# A helical minibinder against an HU protein

The starting design is a 65-residue minibinder with three helices, modelled against an HU family DNA-binding protein from Microvirga massiliensis. Helix 1 lies along a target loop and a nearby helix, helix 2 spreads over a broad hydrophobic surface, and helix 3 adds nonpolar and charged contacts.

Starting design: MSPETIRVIRRIARRAIRRLRKEGYSPREIKILVYLNGLIGAWATGMPRIAEIFREVIREEMENQ

Target: MNKNDLIESLAEEFELTKTYARDLVDRVFEKIMEAANSGEEVALFGFGRFKVVERGARTGRNPQTGETVKIPARKVLKFEAAKALKESLNPKRRPRRKAA

The two are predicted to dock like this:
């Protein structure tokens, strides 16, 4: 499922033009990107949060030459599911008497 | 999809509808925005069935009454 699939589903469900549906979807993604650039988290109502995390600089090895290569730090967008949703995916088991 | 997960997803949809009603959105705006919330949720979680569940809840809460 990609962004275009979302746009098409929205447009078909409510008889919207693709242009209008695209605008709605793009506004959501723009808000996520704006919050990410400001360092804020974006709540997706009921589902969880989008947050920006930084992957630190790393060193790797070029498998063809064997040379060490530097992989620069980069920011990535991560979705973290809400507790209730996470718990529903792992149905309740016997409660643990003590936390580890 | 487990029955427990379906219940959570249905609750998310109903709470979204109720929230937007309190904020004064029109019925059509609520349907569109809630369905969009479900679509983004389906995309973010990798569970495409969420969109179908949201459509069912929207019909139950807003079109069958």
């Amino acid at each position: 499922m990609n962004k275009n699939d979302l746009i098409e589903s929205l447009a078909e469900e409510f008889e919207l033009t693709k242009t209008y549906a695209r605008d709605l979807v793009d506004r959501v993604f723009e808000k996520i990107m704006e919050a990410a650039n400001s360092g804020e988290e974006v709540a997706l109502f009921g589902f969880g949060r989008f947050k920006v995390v930084e992957r630190g600089a790393r060193t790797g090895r070029n498998p063809q030459t064997g040379e060490t290569v530097k992989i620069p730090a980069r920011k990535v967008l991560k979705f973290e599911a809400a507790k209730a949703l996470k718990e529903s995916l792992n149905p309740k088991r016997r409660p643990r008497r003590k936390a580890a | 999809m487990s029955p427990e997960t379906i219940r959570v997803i249905r609750r998310i949809a109903r709470r979204a509808i109720r929230r937007l009603r309190k904020e004064g959105y029109s019925p059509r705006e609520i349907k569109i925005l809630v369905y969009l919330n479900g679509l983004i949720g389906a995309w973010a979680t990798g569970m495409p069935r969420i969109a179908e569940i949201f459509r069912e809840v929207i019909r139950e809460e807003m079109e069958n009454q």

Every structure and outcome here comes from prediction, with no binding measured. Each step mutates the parent, meaning the best design so far, and is compared with it. Mutations are always in the binder, and target residues are marked as such.

## Helices 2 and 3 and their neighbors

Problem, step 1. What does G41W do to the starting design?

Solution. It is strongly disfavored by the calculation, which finds no reliable complex. G41, in helix 2, only grazes target L44 and F47. Glycine has no side chain, and the space probably cannot hold tryptophan.

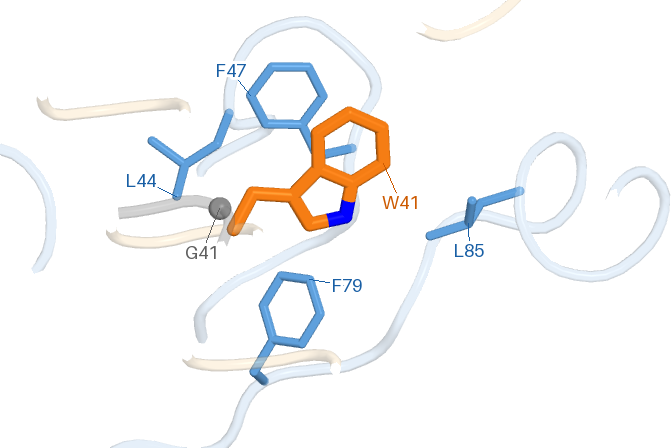
G41W near target L44, F47, F79 and L85, with the old residue gray, the new one orange and the target blue. Dashes in these pictures mark polar contacts in a single prediction; only those that persist from model to model count as bonds in the text.

Problem, step 2. How does L36D/I40R/F54A fare?

Solution. Predicted affinity falls sharply, and the binding mode becomes uncertain. In the parent, L36 packs against target L10, L24 and V28, I40 against target V28, F29 and L44, and F54 against target F47. Burying charges and removing a ring could each be costly, but their effects are not separated.

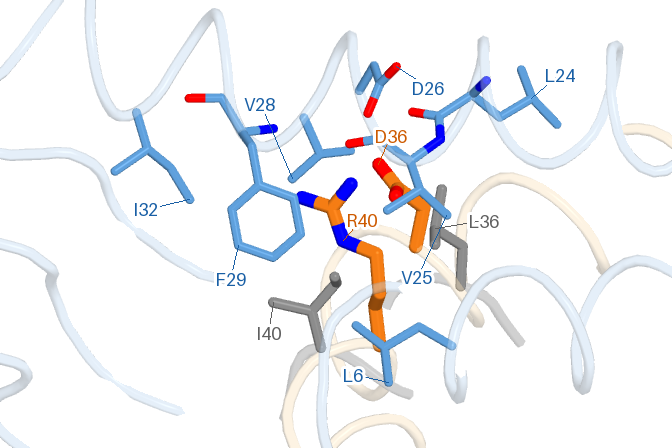
L36D and I40R, laid onto the parent's pose, near target L24, V28 and F29.

Problem, step 3. What follows from A16K/L39V?

Solution. Predicted binding is greatly reduced, with no dependable placement. A16 in helix 1 sits against target F45, and L39 in helix 2 against target S9 and L10. Lysine may crowd the ring, valine may fall short, or both.

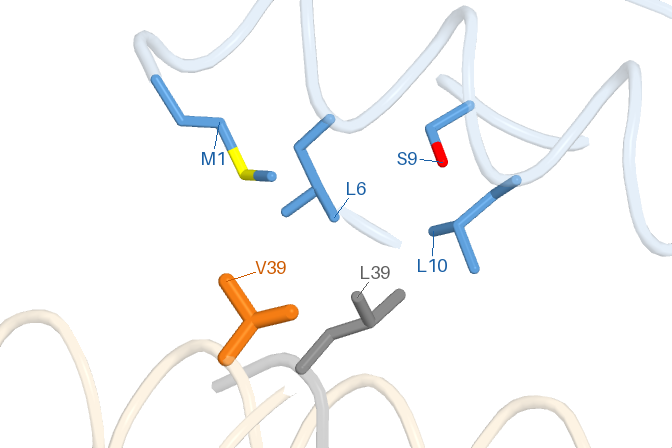
L39V beside target L6, S9 and L10.

Problem, step 4. What is the effect of R55N?

Solution. This single mutation is predicted to impair binding severely. R55, in helix 3, lies along target E13 and forms a salt bridge with it. Asparagine is short and neutral, which probably explains why the model no longer settles on a complex.

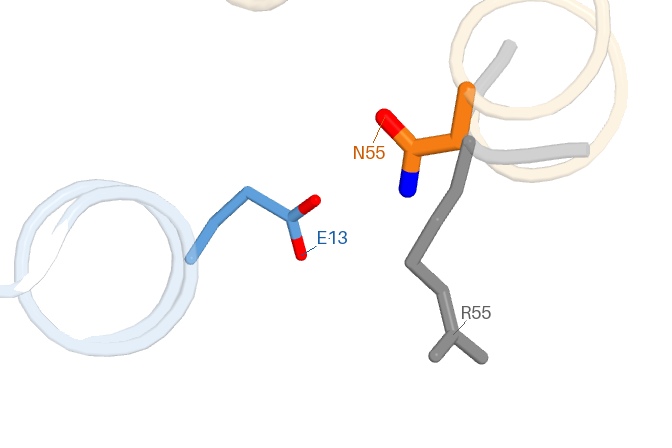
R55N opposite target E13.

## Helix 1 and target F45

Problem, step 5. How does R15E compare with the parent?

Solution. Predicted binding is improved, and R15E is carried forward. Both side chains rest on target F45, so the contacts do not explain the gain. Glutamate may relieve repulsion within arginine-rich helix 1.

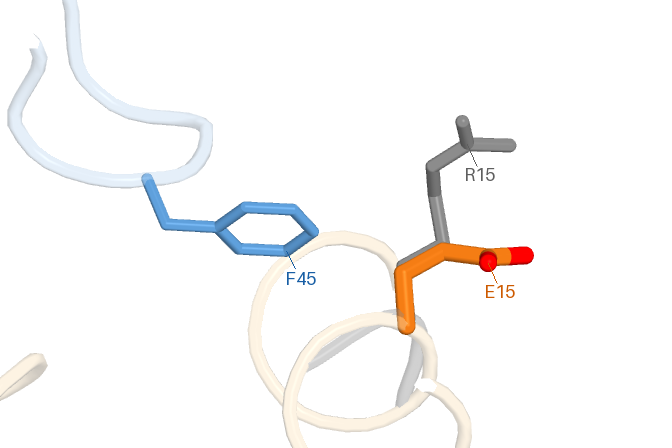
R15E against target F45.

Problem, step 6. What happens with R19H?

Solution. Predicted binding is essentially unchanged, so the parent stays. Histidine meets target F45 as arginine does, suggesting that either can cover the ring. Binder E4 loses its contact with target S88 at no evident cost.

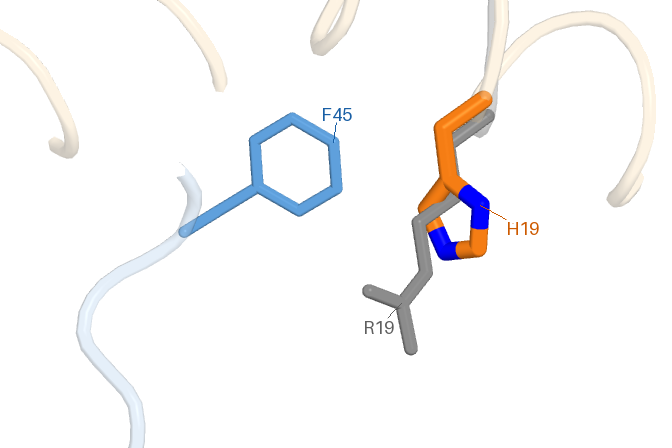
R19H beside target F45.

Problem, step 7. What about R19H/E29K/E56Q?

Solution. Predicted affinity rises, and all three mutations enter the parent. H19 lies on target F45, while position 29 in helix 2 and position 56 in helix 3 have no steady target contact before or after. Since R19H alone is neutral, the gain seems to need at least one of the other mutations, though no contact accounts for it.

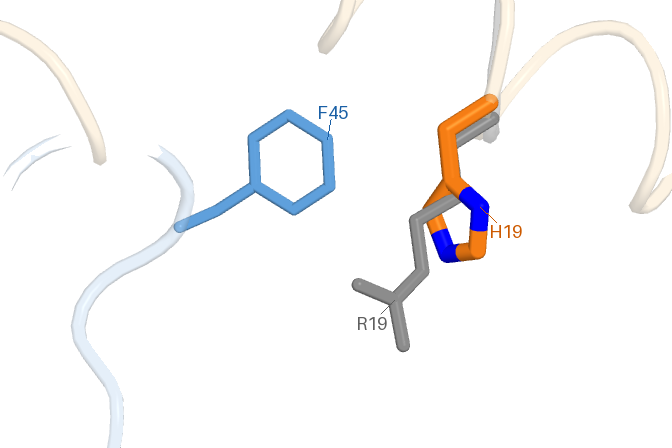
R19H with target F45.

## Packing across the three helices

Problem, step 8. Where does A44V/I50V/R59L leave the design?

Solution. It is disfavored by the calculation. V44 still touches target F50 and F79, and V50 still touches target F47, but L59 gives up the parent's salt bridge from R59 to target E13.

Binder W43 gains a hydrogen bond to the target M1 backbone yet loses target F50. Binder L36 and I40 lose target V28 and F29, respectively. Both the missing charge and the disturbed packing may contribute.

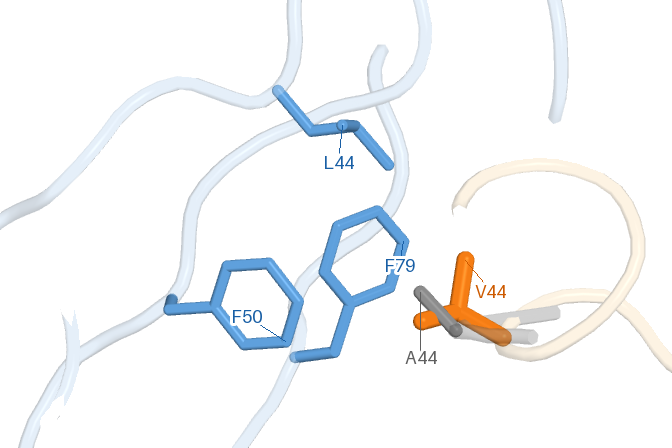
A44V among target L44, F50 and F79.

Problem, step 9. What does the calculation make of A16S/L39V?

Solution. Predicted binding is much reduced. S16 stays on target F45, but V39 reaches only target L6, whereas the parent's L39 also covers S9 and L10. Binder Y35 and N37 gain packing, while L36 loses target L24 and W43 loses target M1. Valine's shorter reach is a plausible cause, although serine may share the blame.

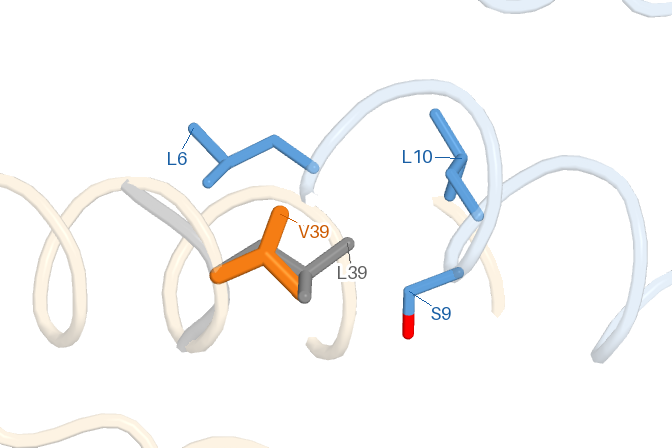
L39V facing target L6, S9 and L10.

Problem, step 10. How does F54L perform?

Solution. Predicted affinity drops steeply, and no convincing complex emerges. F54, in helix 3, packs against target F47. Leucine is also hydrophobic, so the ring's size or flat shape appears to matter, at the interface or within the binder's fold.

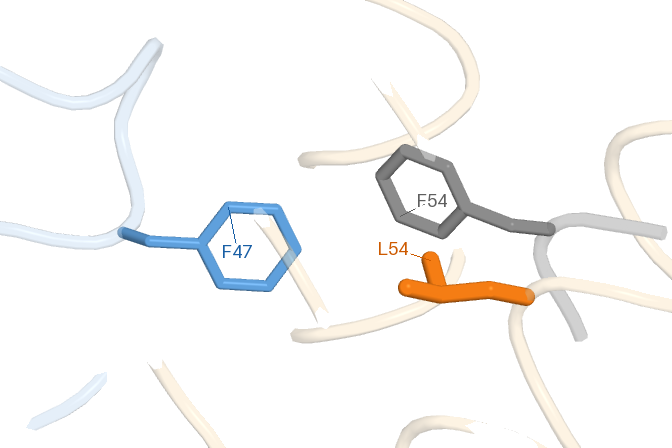
F54L next to target F47.

Problem, step 11. What results from A16N/L39A/R55W?

Solution. The combination is heavily disfavored by the calculation. N16 keeps target F45, while A39 retains only target L6. W55 packs on target E13 and F14 but cannot form a salt bridge. Neighboring contacts shift too, with binder L36 losing target L10 and A42 losing target M1. The result fits a need for reach at 39 and charge at 55 without isolating either.

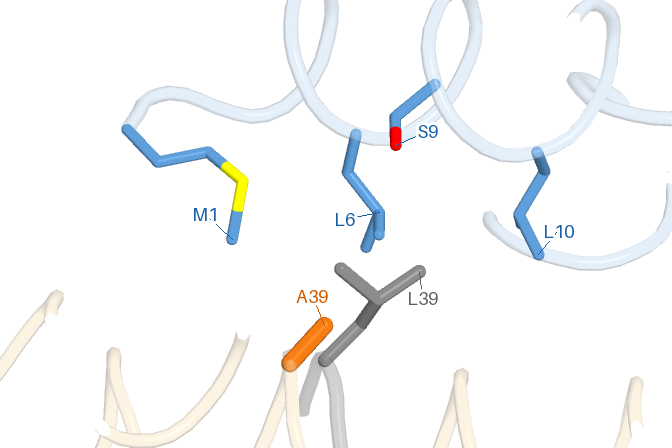
L39A near target M1, L6, S9 and L10.

Problem, step 12. What does I12V do?

Solution. It is predicted to impair binding greatly, leaving the binder's position unresolved. I12, in helix 1, fits against target G46 and F47. Valine is just one carbon smaller, which suggests a close fit over the surface that the target's glycine leaves open.

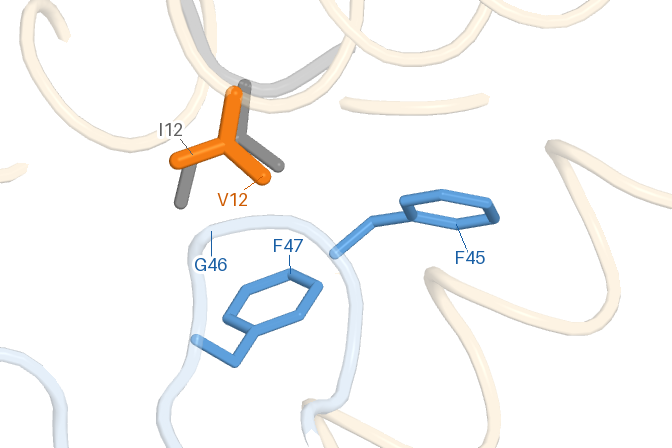
I12V by target F45, G46 and F47.

Problem, step 13. How does I12V/G41L/R55N turn out?

Solution. Predicted binding is far weaker, with no trustworthy arrangement. I12V, at target G46 and F47, and R55N, at target E13, are each damaging alone. We therefore learn little about leucine at 41, beside target L44.

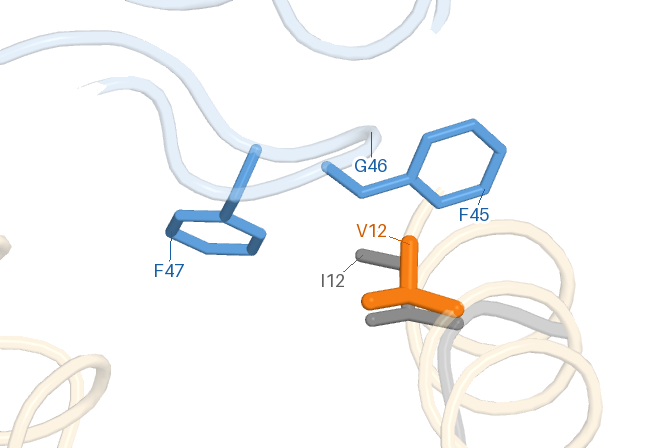
I12V alongside target G46 and F47.

Problem, step 14. What is expected of I12Y/A16Y/A42Y?

Solution. Predicted affinity falls a long way, and the model cannot place the binder with confidence. Large rings replace I12 at target G46 and F47, A16 at target F45, and A42 at target M1. Crowding is likely, but cannot be pinned on one site.

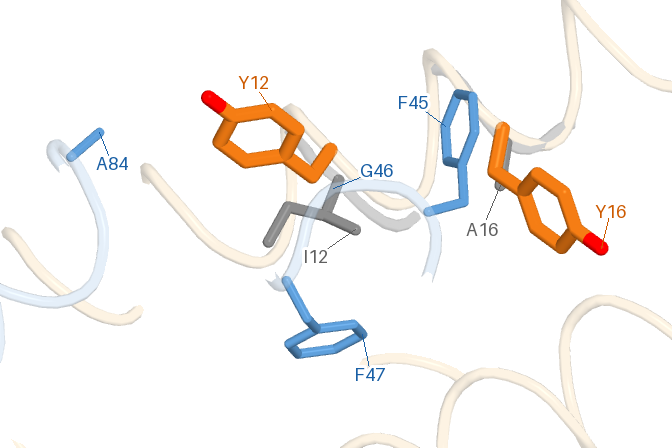
I12Y and A16Y, laid onto the parent's pose, near target F45, G46, F47 and A84.

## The rim and the center

Problem, step 15. What is the outcome of E23Q?

Solution. Predicted binding is about the same, and the mutation is not kept. Neither residue at this helix 1 position holds a target contact, so its charge seems to matter little.

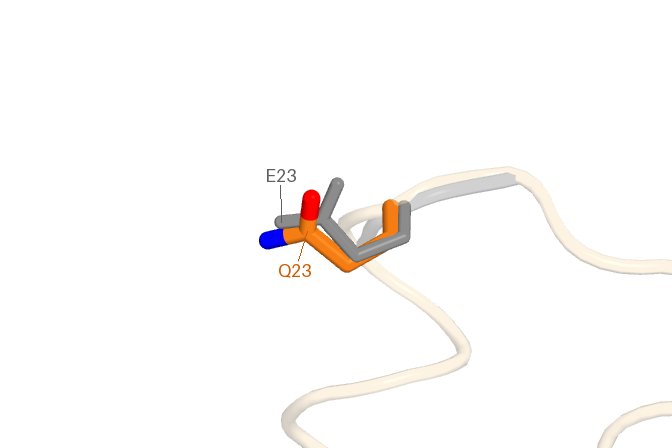
E23Q, with no target residue close enough to draw.

Problem, step 16. How does A16V/K31A compare?

Solution. The calculation strongly disfavors it. V16 still meets target F45, A31 in helix 2 still meets target F14, and binder I32 gains target L16, so the contacts do not explain the loss. Branched valine may suit helix 1 poorly, or alanine may cover F14 less well than lysine.

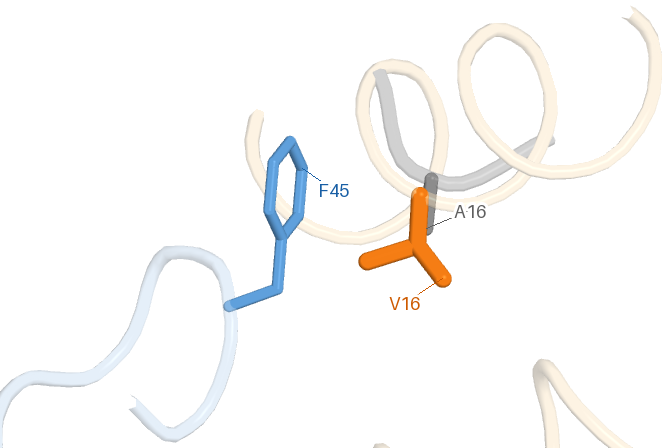
A16V against target F45.

Problem, step 17. What comes of R21K?

Solution. Predicted affinity holds roughly level, and the parent is retained. The mutation preserves a positive charge in helix 1, where neither side chain steadily engages the target.

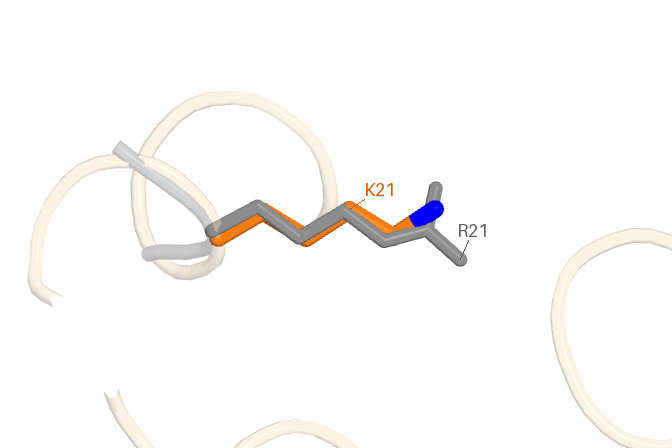
R21K, with no target residue near enough to show.

Problem, step 18. And what of R21K/I30T?

Solution. This pair is favored by the calculation and becomes the parent. Neither position has a lasting target contact. R21K alone is neutral, which points to I30T in helix 2, by itself or together with K21. Binder I32 gains target L16, perhaps through a small helix adjustment, but that contact also appears in step 16 and is not a sufficient explanation.

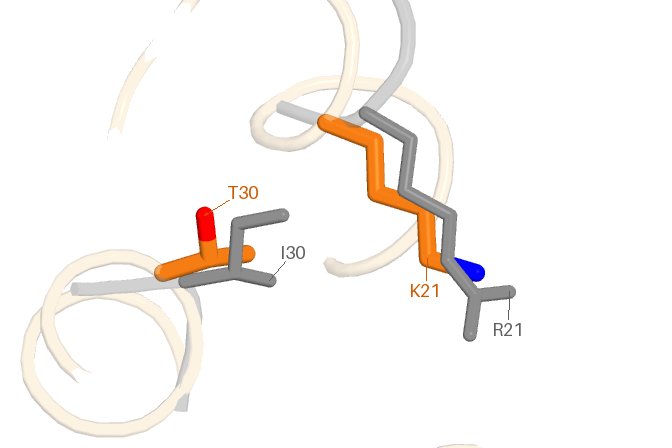
R21K and I30T, with no target residue within drawing range.

Problem, step 19. What does I12Q/K29Q/I40T do?

Solution. Predicted binding is sharply reduced, and no well-defined complex remains. Polar groups replace I12 at target G46 and F47, and I40 at target V28, F29 and L44. These probably matter more than K29, which only brushes target Y20, though the mutations are not separated.

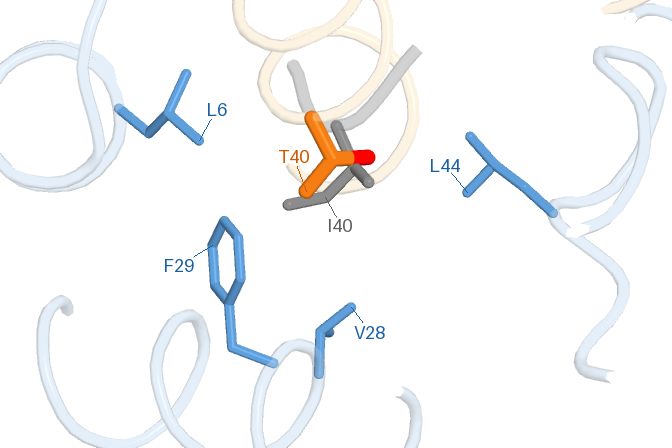
I40T, laid onto the parent's pose, among target L6, V28, F29 and L44.

## What the target wants

The best design comes from step 18 and carries R15E/R19H/R21K/E29K/I30T/E56Q. Its modelled interface is confident, and its predicted binding is far better than that of the starting design.

Final design: MSPETIRVIRRIAREAIRHLKKEGYSPRKTKILVYLNGLIGAWATGMPRIAEIFRQVIREEMENQ

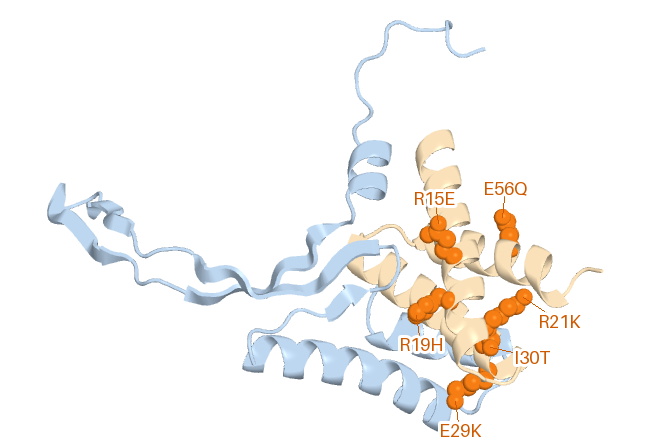
The final complex, with the target pale blue, the binder pale orange and side chains that differ from the start as orange spheres.

The predictions favor a closely fitted hydrophobic center with a positive charge beside it. Single mutations give the clearest evidence: isoleucine at 12 against target G46 and F47, phenylalanine at 54 against target F47, arginine at 55 for target E13, and glycine rather than tryptophan at 41.

Combined mutations support, less directly, a small alanine at 16 and long nonpolar side chains at 36, 39 and 40, covering target L6, L10, V28 and their neighbors. They also suggest keeping R59 for target E13. Binder Y35 and W43 pack broadly, while T5, R28 and N37 form hydrogen bonds to the target backbone, but none of these is tested by mutation.

The computed gains come from the rim, where glutamate suits position 15 beside target F45, and from changes at positions with little or no target contact. The predictions favor exploring there, while avoiding buried polar groups, shortened hydrophobic side chains, bulk at tight sites and loss of the charge facing target E13.